# Side-chain mutations in a nanobody modelled against IraP

The target was the anti-adapter protein IraP from Enterobacterales.

Target sequence: MLKPSVEASTEEKQLYGIKKAVIGLIEFVTTSLEQLGVDKLNEIVDPSLDELEVIIIELDKEASNYDDLNLRQALLLSRILISDIRQKNPEICAEGSRMLRRAQIL

Starting nanobody, numbered sequentially along the chain: QVQLVESGGGLVQAGDSLRLSCAASGRTALIGEMGWFRQAPGKERERVASIEWIGGSTDYADSVKGRFTISRDNAKRTLYLQMNTLKPEDTAVYYCAAETLLYETYWGQGTQVTVSS

All structures and changes in binding described here were computed, and none was measured.

## 1. Y103L

The binder's Y103, in CDR3, lay against target G17 and was mutated to leucine. The variant ranked worse than the starting design, which remained the working design. The model could not place the mutant reliably. Glycine leaves a flat patch on a helix, which a ring may cover better than a branched side chain.

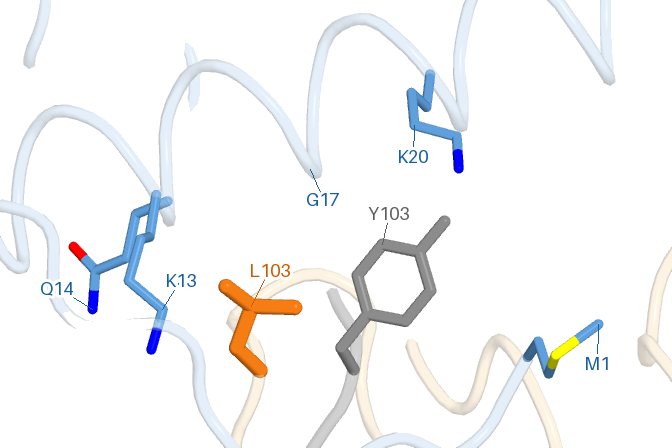
Y103L near target K13, G17 and K20, with the old side chain in gray, the new one in orange and target residues in blue. The close-ups each come from a single predicted structure, whose polar contacts are dashed; the text counts only contacts that most of the models share.

## 2. L30F and L101Y

Two binder leucines became aromatic: L30 in CDR1, which touched target E58 and L59, and L101 in CDR3, which touched target A21. Predicted binding was reduced, and the pair was dropped. No dependable binding mode emerged. Added bulk may have crowded the interface, but neither mutation could be singled out.

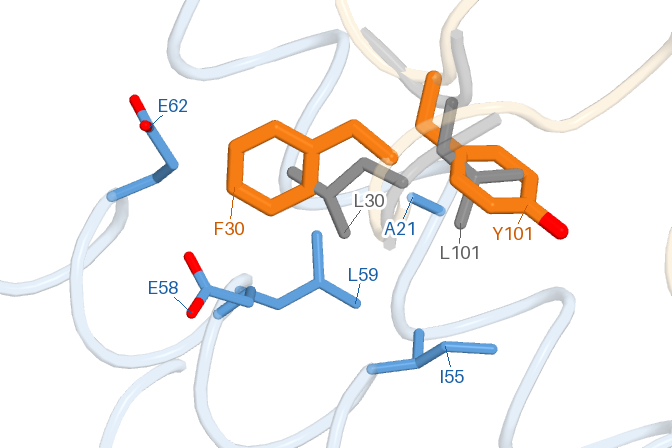
L30F and L101Y, laid onto the earlier design's pose, near target A21, E58, L59 and E62.

## 3. R27H and L101A

In CDR1, R27 formed salt bridges with target E58 and E62; it became histidine, while L101, against target A21, became alanine. The variant was far more likely to bind, by the model, and became the working design.

H27 hydrogen-bonded to target E58, and A101 only grazed its surroundings. The nanobody shifted, bringing its A29 against target E58, L30 against E62 and I54 against L25, while framework R72 lost its salt bridge to target D46. Smaller side chains may have allowed a better seating that outweighed the lost charge pairs, though the credit could not be divided between the mutations.

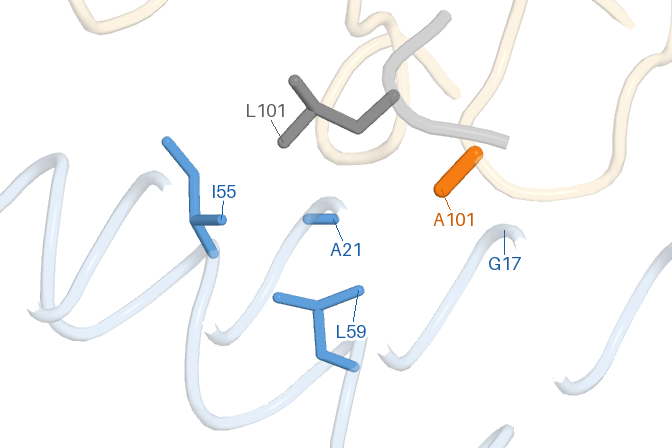
L101A near target G17, A21, I55 and L59.

## 4. L30Y and I54N

The binder's L30, now resting on target E58, L59 and E62, became tyrosine. I54 in CDR2, which met target L25, F28 and I55, became asparagine. The predicted effect was strongly negative, and both mutations were discarded. The variant had no reliable placement. Either a crowding ring or a polar amide on a hydrophobic patch could have been responsible.

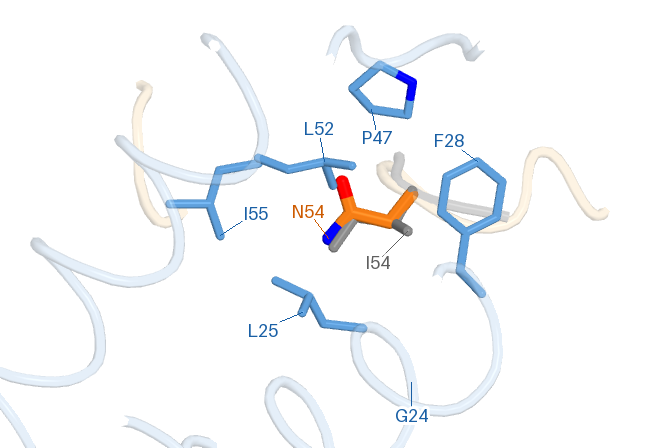
I54N, laid onto the earlier design's pose, near target L25, F28 and I55.

## 5. A101Y

The binder's A101, which only brushed target Q14, G17, I18, A21 and L59, was enlarged to tyrosine. Predicted binding improved, and this became the working design.

Y101 settled against target A21 and L59, although binder N74 lost contact with target P47, and binder Y103 with target Y16. The ring probably filled space that alanine had left empty. Tyrosine here had ranked worse in variant 2, but alongside L30F and with R27 still present.

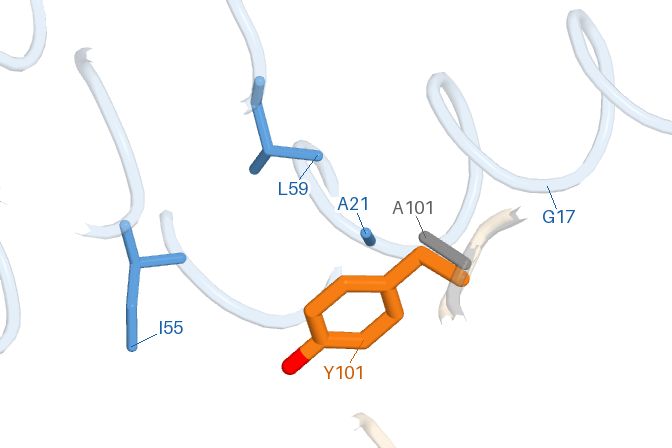
A101Y near target G17, A21, I55 and L59.

## 6. Y103G

This mutation removed the side chain of binder Y103, which covered target K13 and G17. It was computed to be unfavorable and was not kept. G103 made no lasting contact with the target, suggesting that the ring had contributed useful packing. Glycine may also have loosened CDR3.

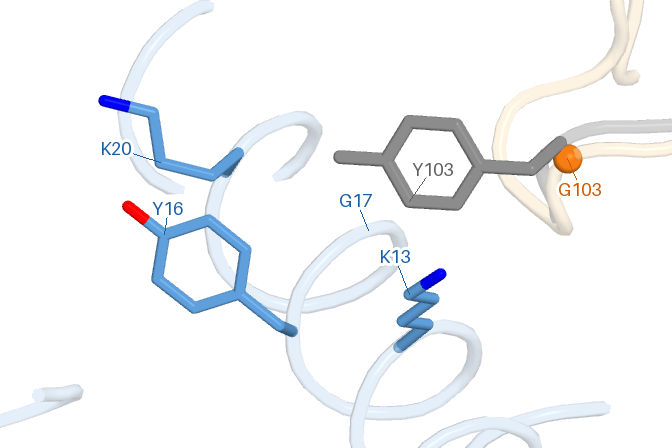
Y103G near target K13, Y16, G17 and K20.

## 7. I54N

The binder's I54, against target L25, F28 and I55, was changed to asparagine, this time alone. The variant ranked far worse, so isoleucine stayed. The model found no convincing arrangement of the complex. An amide on this nonpolar patch would probably shed water without gaining hydrogen-bond partners, a cost that could also explain variant 4.

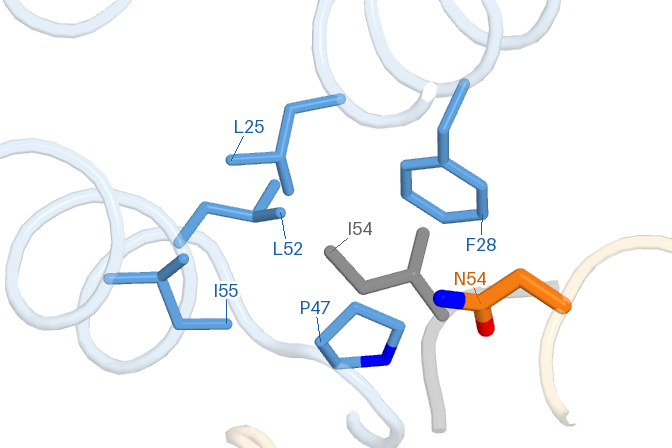
I54N near target L25, F28 and I55.

## 8. L30I

The binder's L30, spanning target E58, L59 and E62, was exchanged for its isomer isoleucine. By the model, the variant was less likely to bind, and it was set aside. I30 retained only the contact with target E58. Because isoleucine branches nearer the backbone, the loss probably reflected shape more than hydrophobicity.

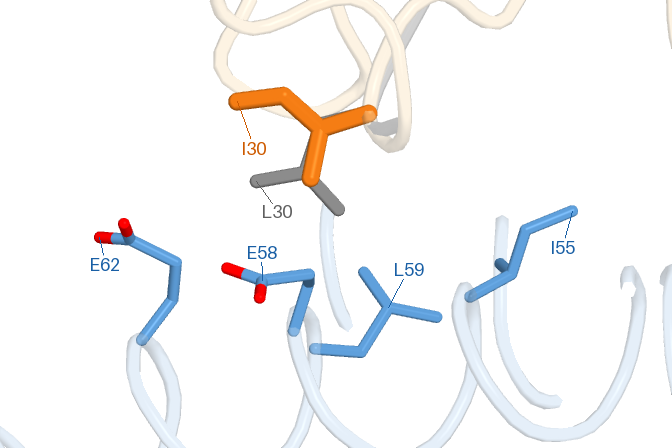
L30I near target E58, L59 and E62.

## 9. L30A

The same leucine, on target E58, L59 and E62, was shortened to alanine. Predicted binding was greatly reduced, and L30 was retained. The variant could not be positioned with confidence. A methyl group presumably could not reach target L59 or cover the nonpolar stems of the glutamates.

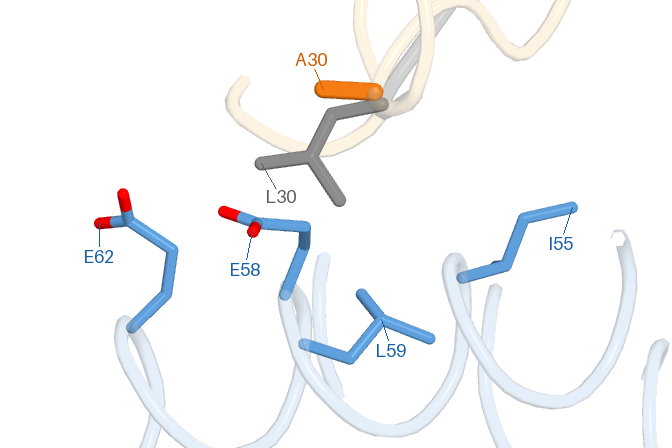
L30A, laid onto the earlier design's pose, near target E58, L59 and E62.

## 10. Y103W

Tryptophan replaced binder Y103 over target K13 and G17. The predicted effect was negative, leaving the working design unchanged. W103 touched target K13 and Y16 but no longer G17. Since leucine and glycine had also ranked worse, the site seemed to prefer a flat ring of tyrosine's size.

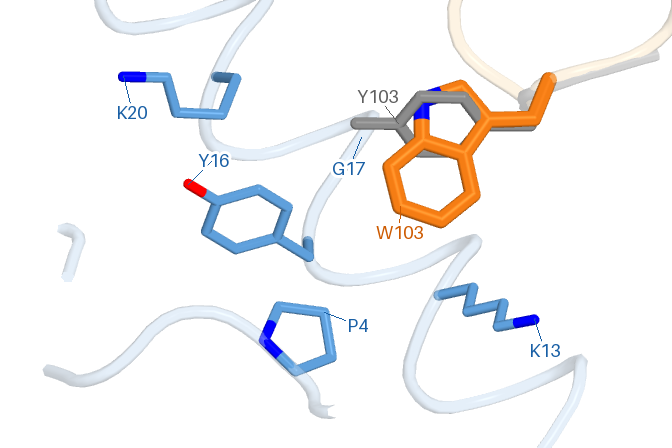
Y103W near target K13, Y16 and G17.

## 11. Y101N

The binder's Y101, which bridged target A21 and L59, became asparagine. This was computed to be highly unfavorable and was not carried forward.

N101 reached target A21 but not L59. Elsewhere, binder A29 lost contact with target E58, L30 with E62, and L102 with Q14. A short, polar side chain probably suited this nonpolar site poorly and unsettled both CDR1 and CDR3.

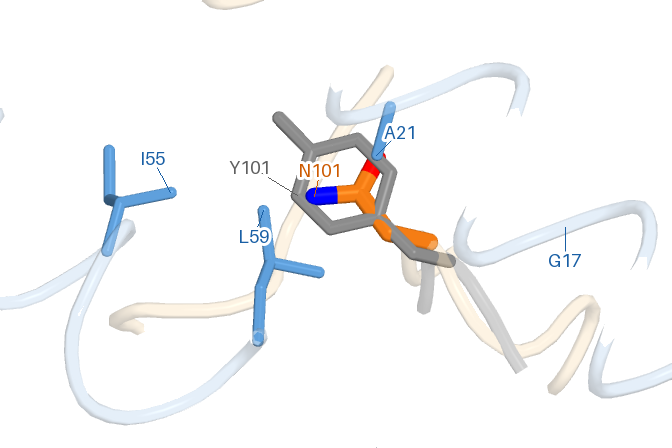
Y101N near target A21, I55 and L59.

## 12. E104K

This mutation reversed the charge of E104 in CDR3, a residue that only skimmed target Q14. The variant ranked worse, and glutamate was kept.

K104 had no persistent target contact. Binder Y101 lost its contact with target L59, while framework A75 gained a backbone hydrogen bond to target E51. The cost may have been indirect, through a repositioned CDR3.

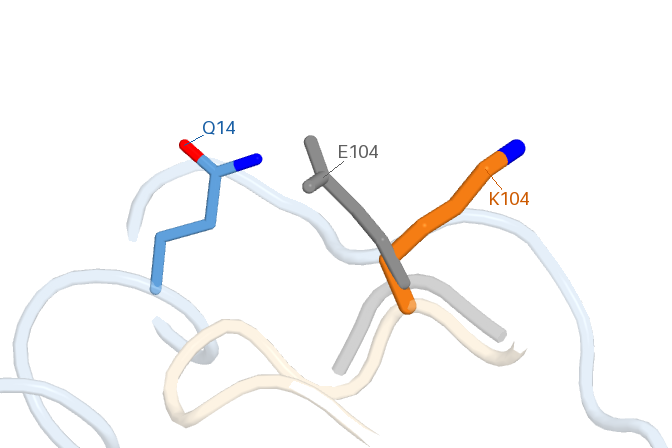
E104K near target Q14.

## 13. L102N

In CDR3, L102 sat against target Q14, I18 and E62 and was replaced by asparagine. The model made this variant far less likely to bind, and it was dropped. Its position on the target was uncertain. Asparagine is close to leucine in size, so the likely cause was the loss of nonpolar surface against target I18.

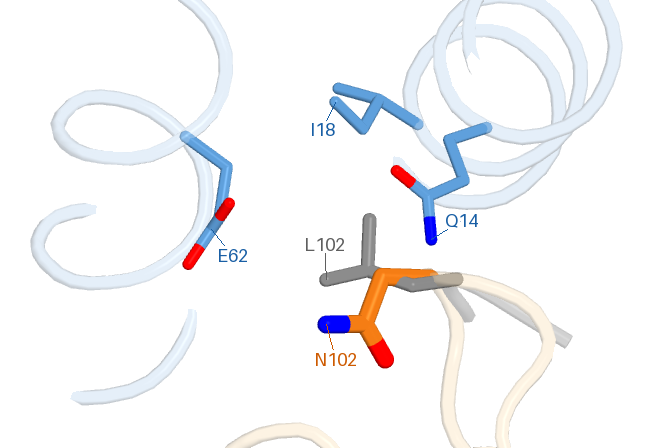
L102N, laid onto the earlier design's pose, near target Q14, I18 and E62.

## 14. I54L and L102F

Two binder positions changed while staying hydrophobic: I54, on target L25, F28 and I55, became leucine, and L102, on target Q14, I18 and E62, became phenylalanine. Predicted binding fell sharply, and neither mutation was adopted. The model gave no trustworthy complex. At least one site apparently required a particular shape, but the pair did not reveal which.

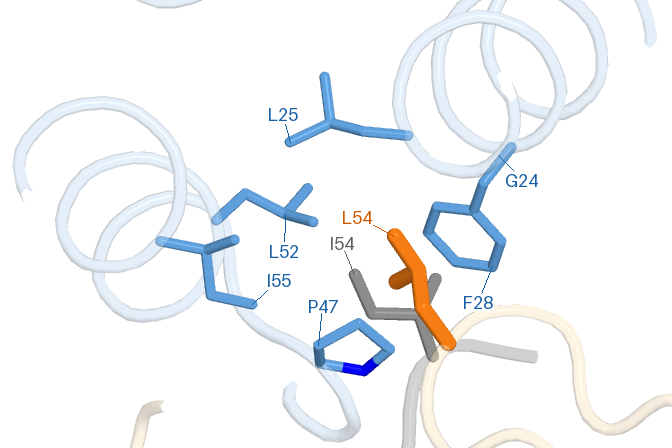
I54L near target L25, F28 and I55.

## 15. A29S and Y103G

The binder's A29 in CDR1, touching target E58, became serine, and Y103, on target K13 and G17, again became glycine. The combination was computed to be unfavorable and was discarded.

S29 made only glancing contact with target V54, I55 and E58, and G103 held no stable contact. Y103G had already ranked worse alone, so the effect of serine remained unresolved.

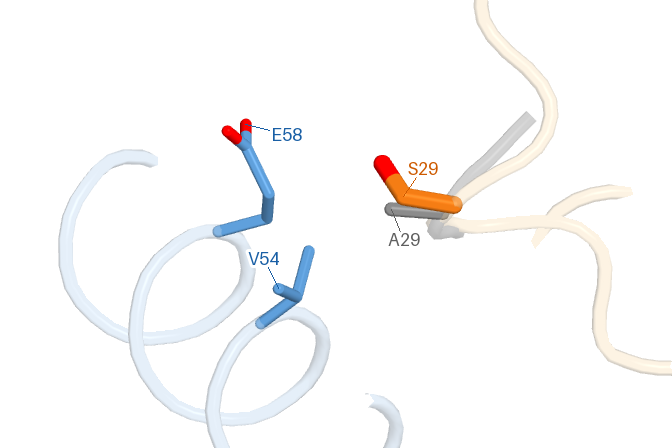
A29S near target V54 and E58.

## 16. G55D

Aspartate replaced the binder's G55 in CDR2, which lay at the edge of target F28. The variant ranked far worse, and glycine stayed.

D55 likewise only grazed target F28, and binder N74 gained packing against target D46. These contacts did not explain the outcome. The loop may need glycine's backbone freedom, or a charge may be poorly tolerated beside the hydrophobic patch.

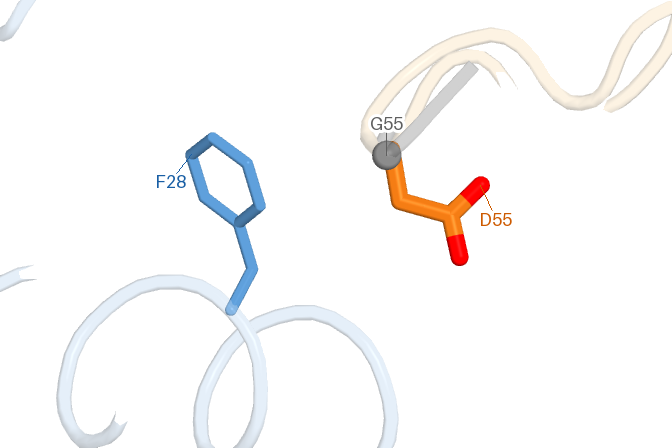
G55D near target F28.

## 17. A29G

The binder's A29, against target E58, lost its methyl group. Predicted binding was reduced, so the working design kept alanine. G29 only brushed target I55 and E58, although binder I54 gained a contact with target L52. The methyl group probably supplied a small, close contact and may have steadied CDR1.

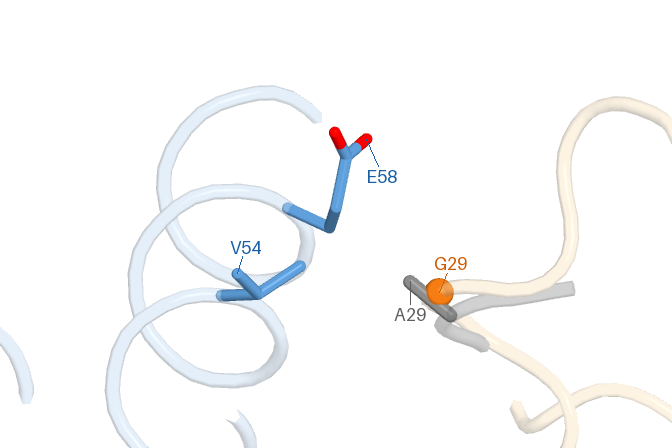
A29G near target V54 and E58.

## 18. W53I

The bulky W53 in CDR2, which had only marginal contact with target P47, became isoleucine. The predicted effect was positive, and the variant became the working design.

I53 was similarly peripheral to target P47, but binder A75 gained a backbone hydrogen bond to target E51. Removing bulk may have let the neighboring framework loop settle closer. That bond had also appeared in variant 12, which ranked worse, so it did not guarantee a gain.

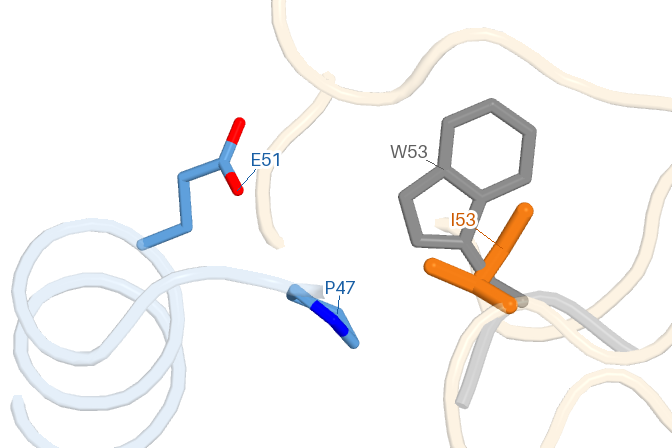
W53I near target P47 and E51.

## 19. L102N

Asparagine was introduced at position 102 again, now with I53 present. The binder's L102 lay against target Q14, I18 and E62 and made a backbone hydrogen bond to Q14. The mutation was computed to be strongly unfavorable and was not kept.

N102 still touched target Q14 and I18 and hydrogen-bonded to E62, but the backbone bond was lost. The new polar contact apparently could not make up for leucine's nonpolar surface, consistent with variant 13.

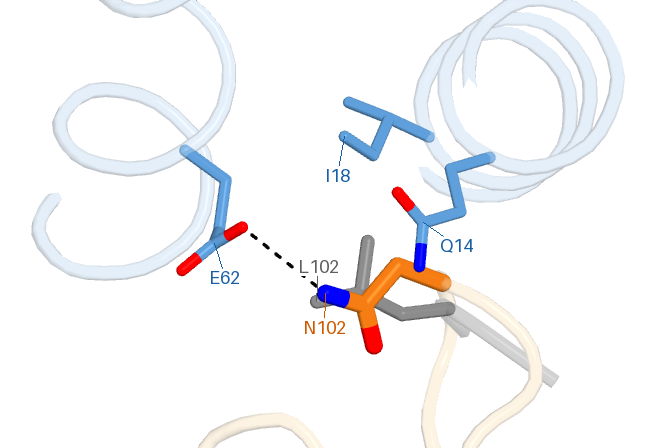
L102N near target Q14, I18 and E62.

## What the predictions favored for IraP

The best design was variant 18, which differed from the start by R27H, W53I and L101Y. It ranked far better than the starting nanobody, and its interface was predicted with confidence.

Final sequence: QVQLVESGGGLVQAGDSLRLSCAASGHTALIGEMGWFRQAPGKERERVASIEIIGGSTDYADSVKGRFTISRDNAKRTLYLQMNTLKPEDTAVYYCAAETYLYETYWGQGTQVTVSS

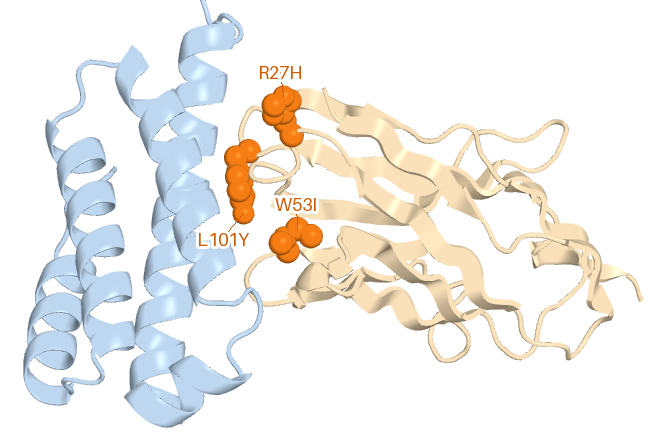
The final complex, with the target in pale blue, the binder in pale orange and side chains that differ from the start as orange spheres.

The predictions favored closely fitted nonpolar and aromatic side chains on the target's helices. In CDR1, that meant a small alanine at binder position 29 against target E58, and leucine at 30 across target E58, L59 and E62. In CDR2, isoleucine at 54 suited the hydrophobic patch of target L25, F28 and I55, flanked by isoleucine in preference to tryptophan at 53 and glycine at 55. CDR3 did best with tyrosine at 101 on target A21 and L59, leucine at 102 on target Q14, I18 and E62, and tyrosine at 103 on target K13 and G17. Hydrogen bonds from binder N74, A75 and L102 to target D46, E51 and Q14, respectively, completed the modelled interface.

Salt bridges from binder position 27 appeared dispensable, although histidine there was never tested alone. The predictions argued most strongly against asparagine at binder positions 54, 101 and 102, alanine at 30 and aspartate at 55. They also disfavored glycine at 29, lysine at 104, and even the conservative mutations L30I and Y103W, suggesting that this surface selected for shape as well as hydrophobicity.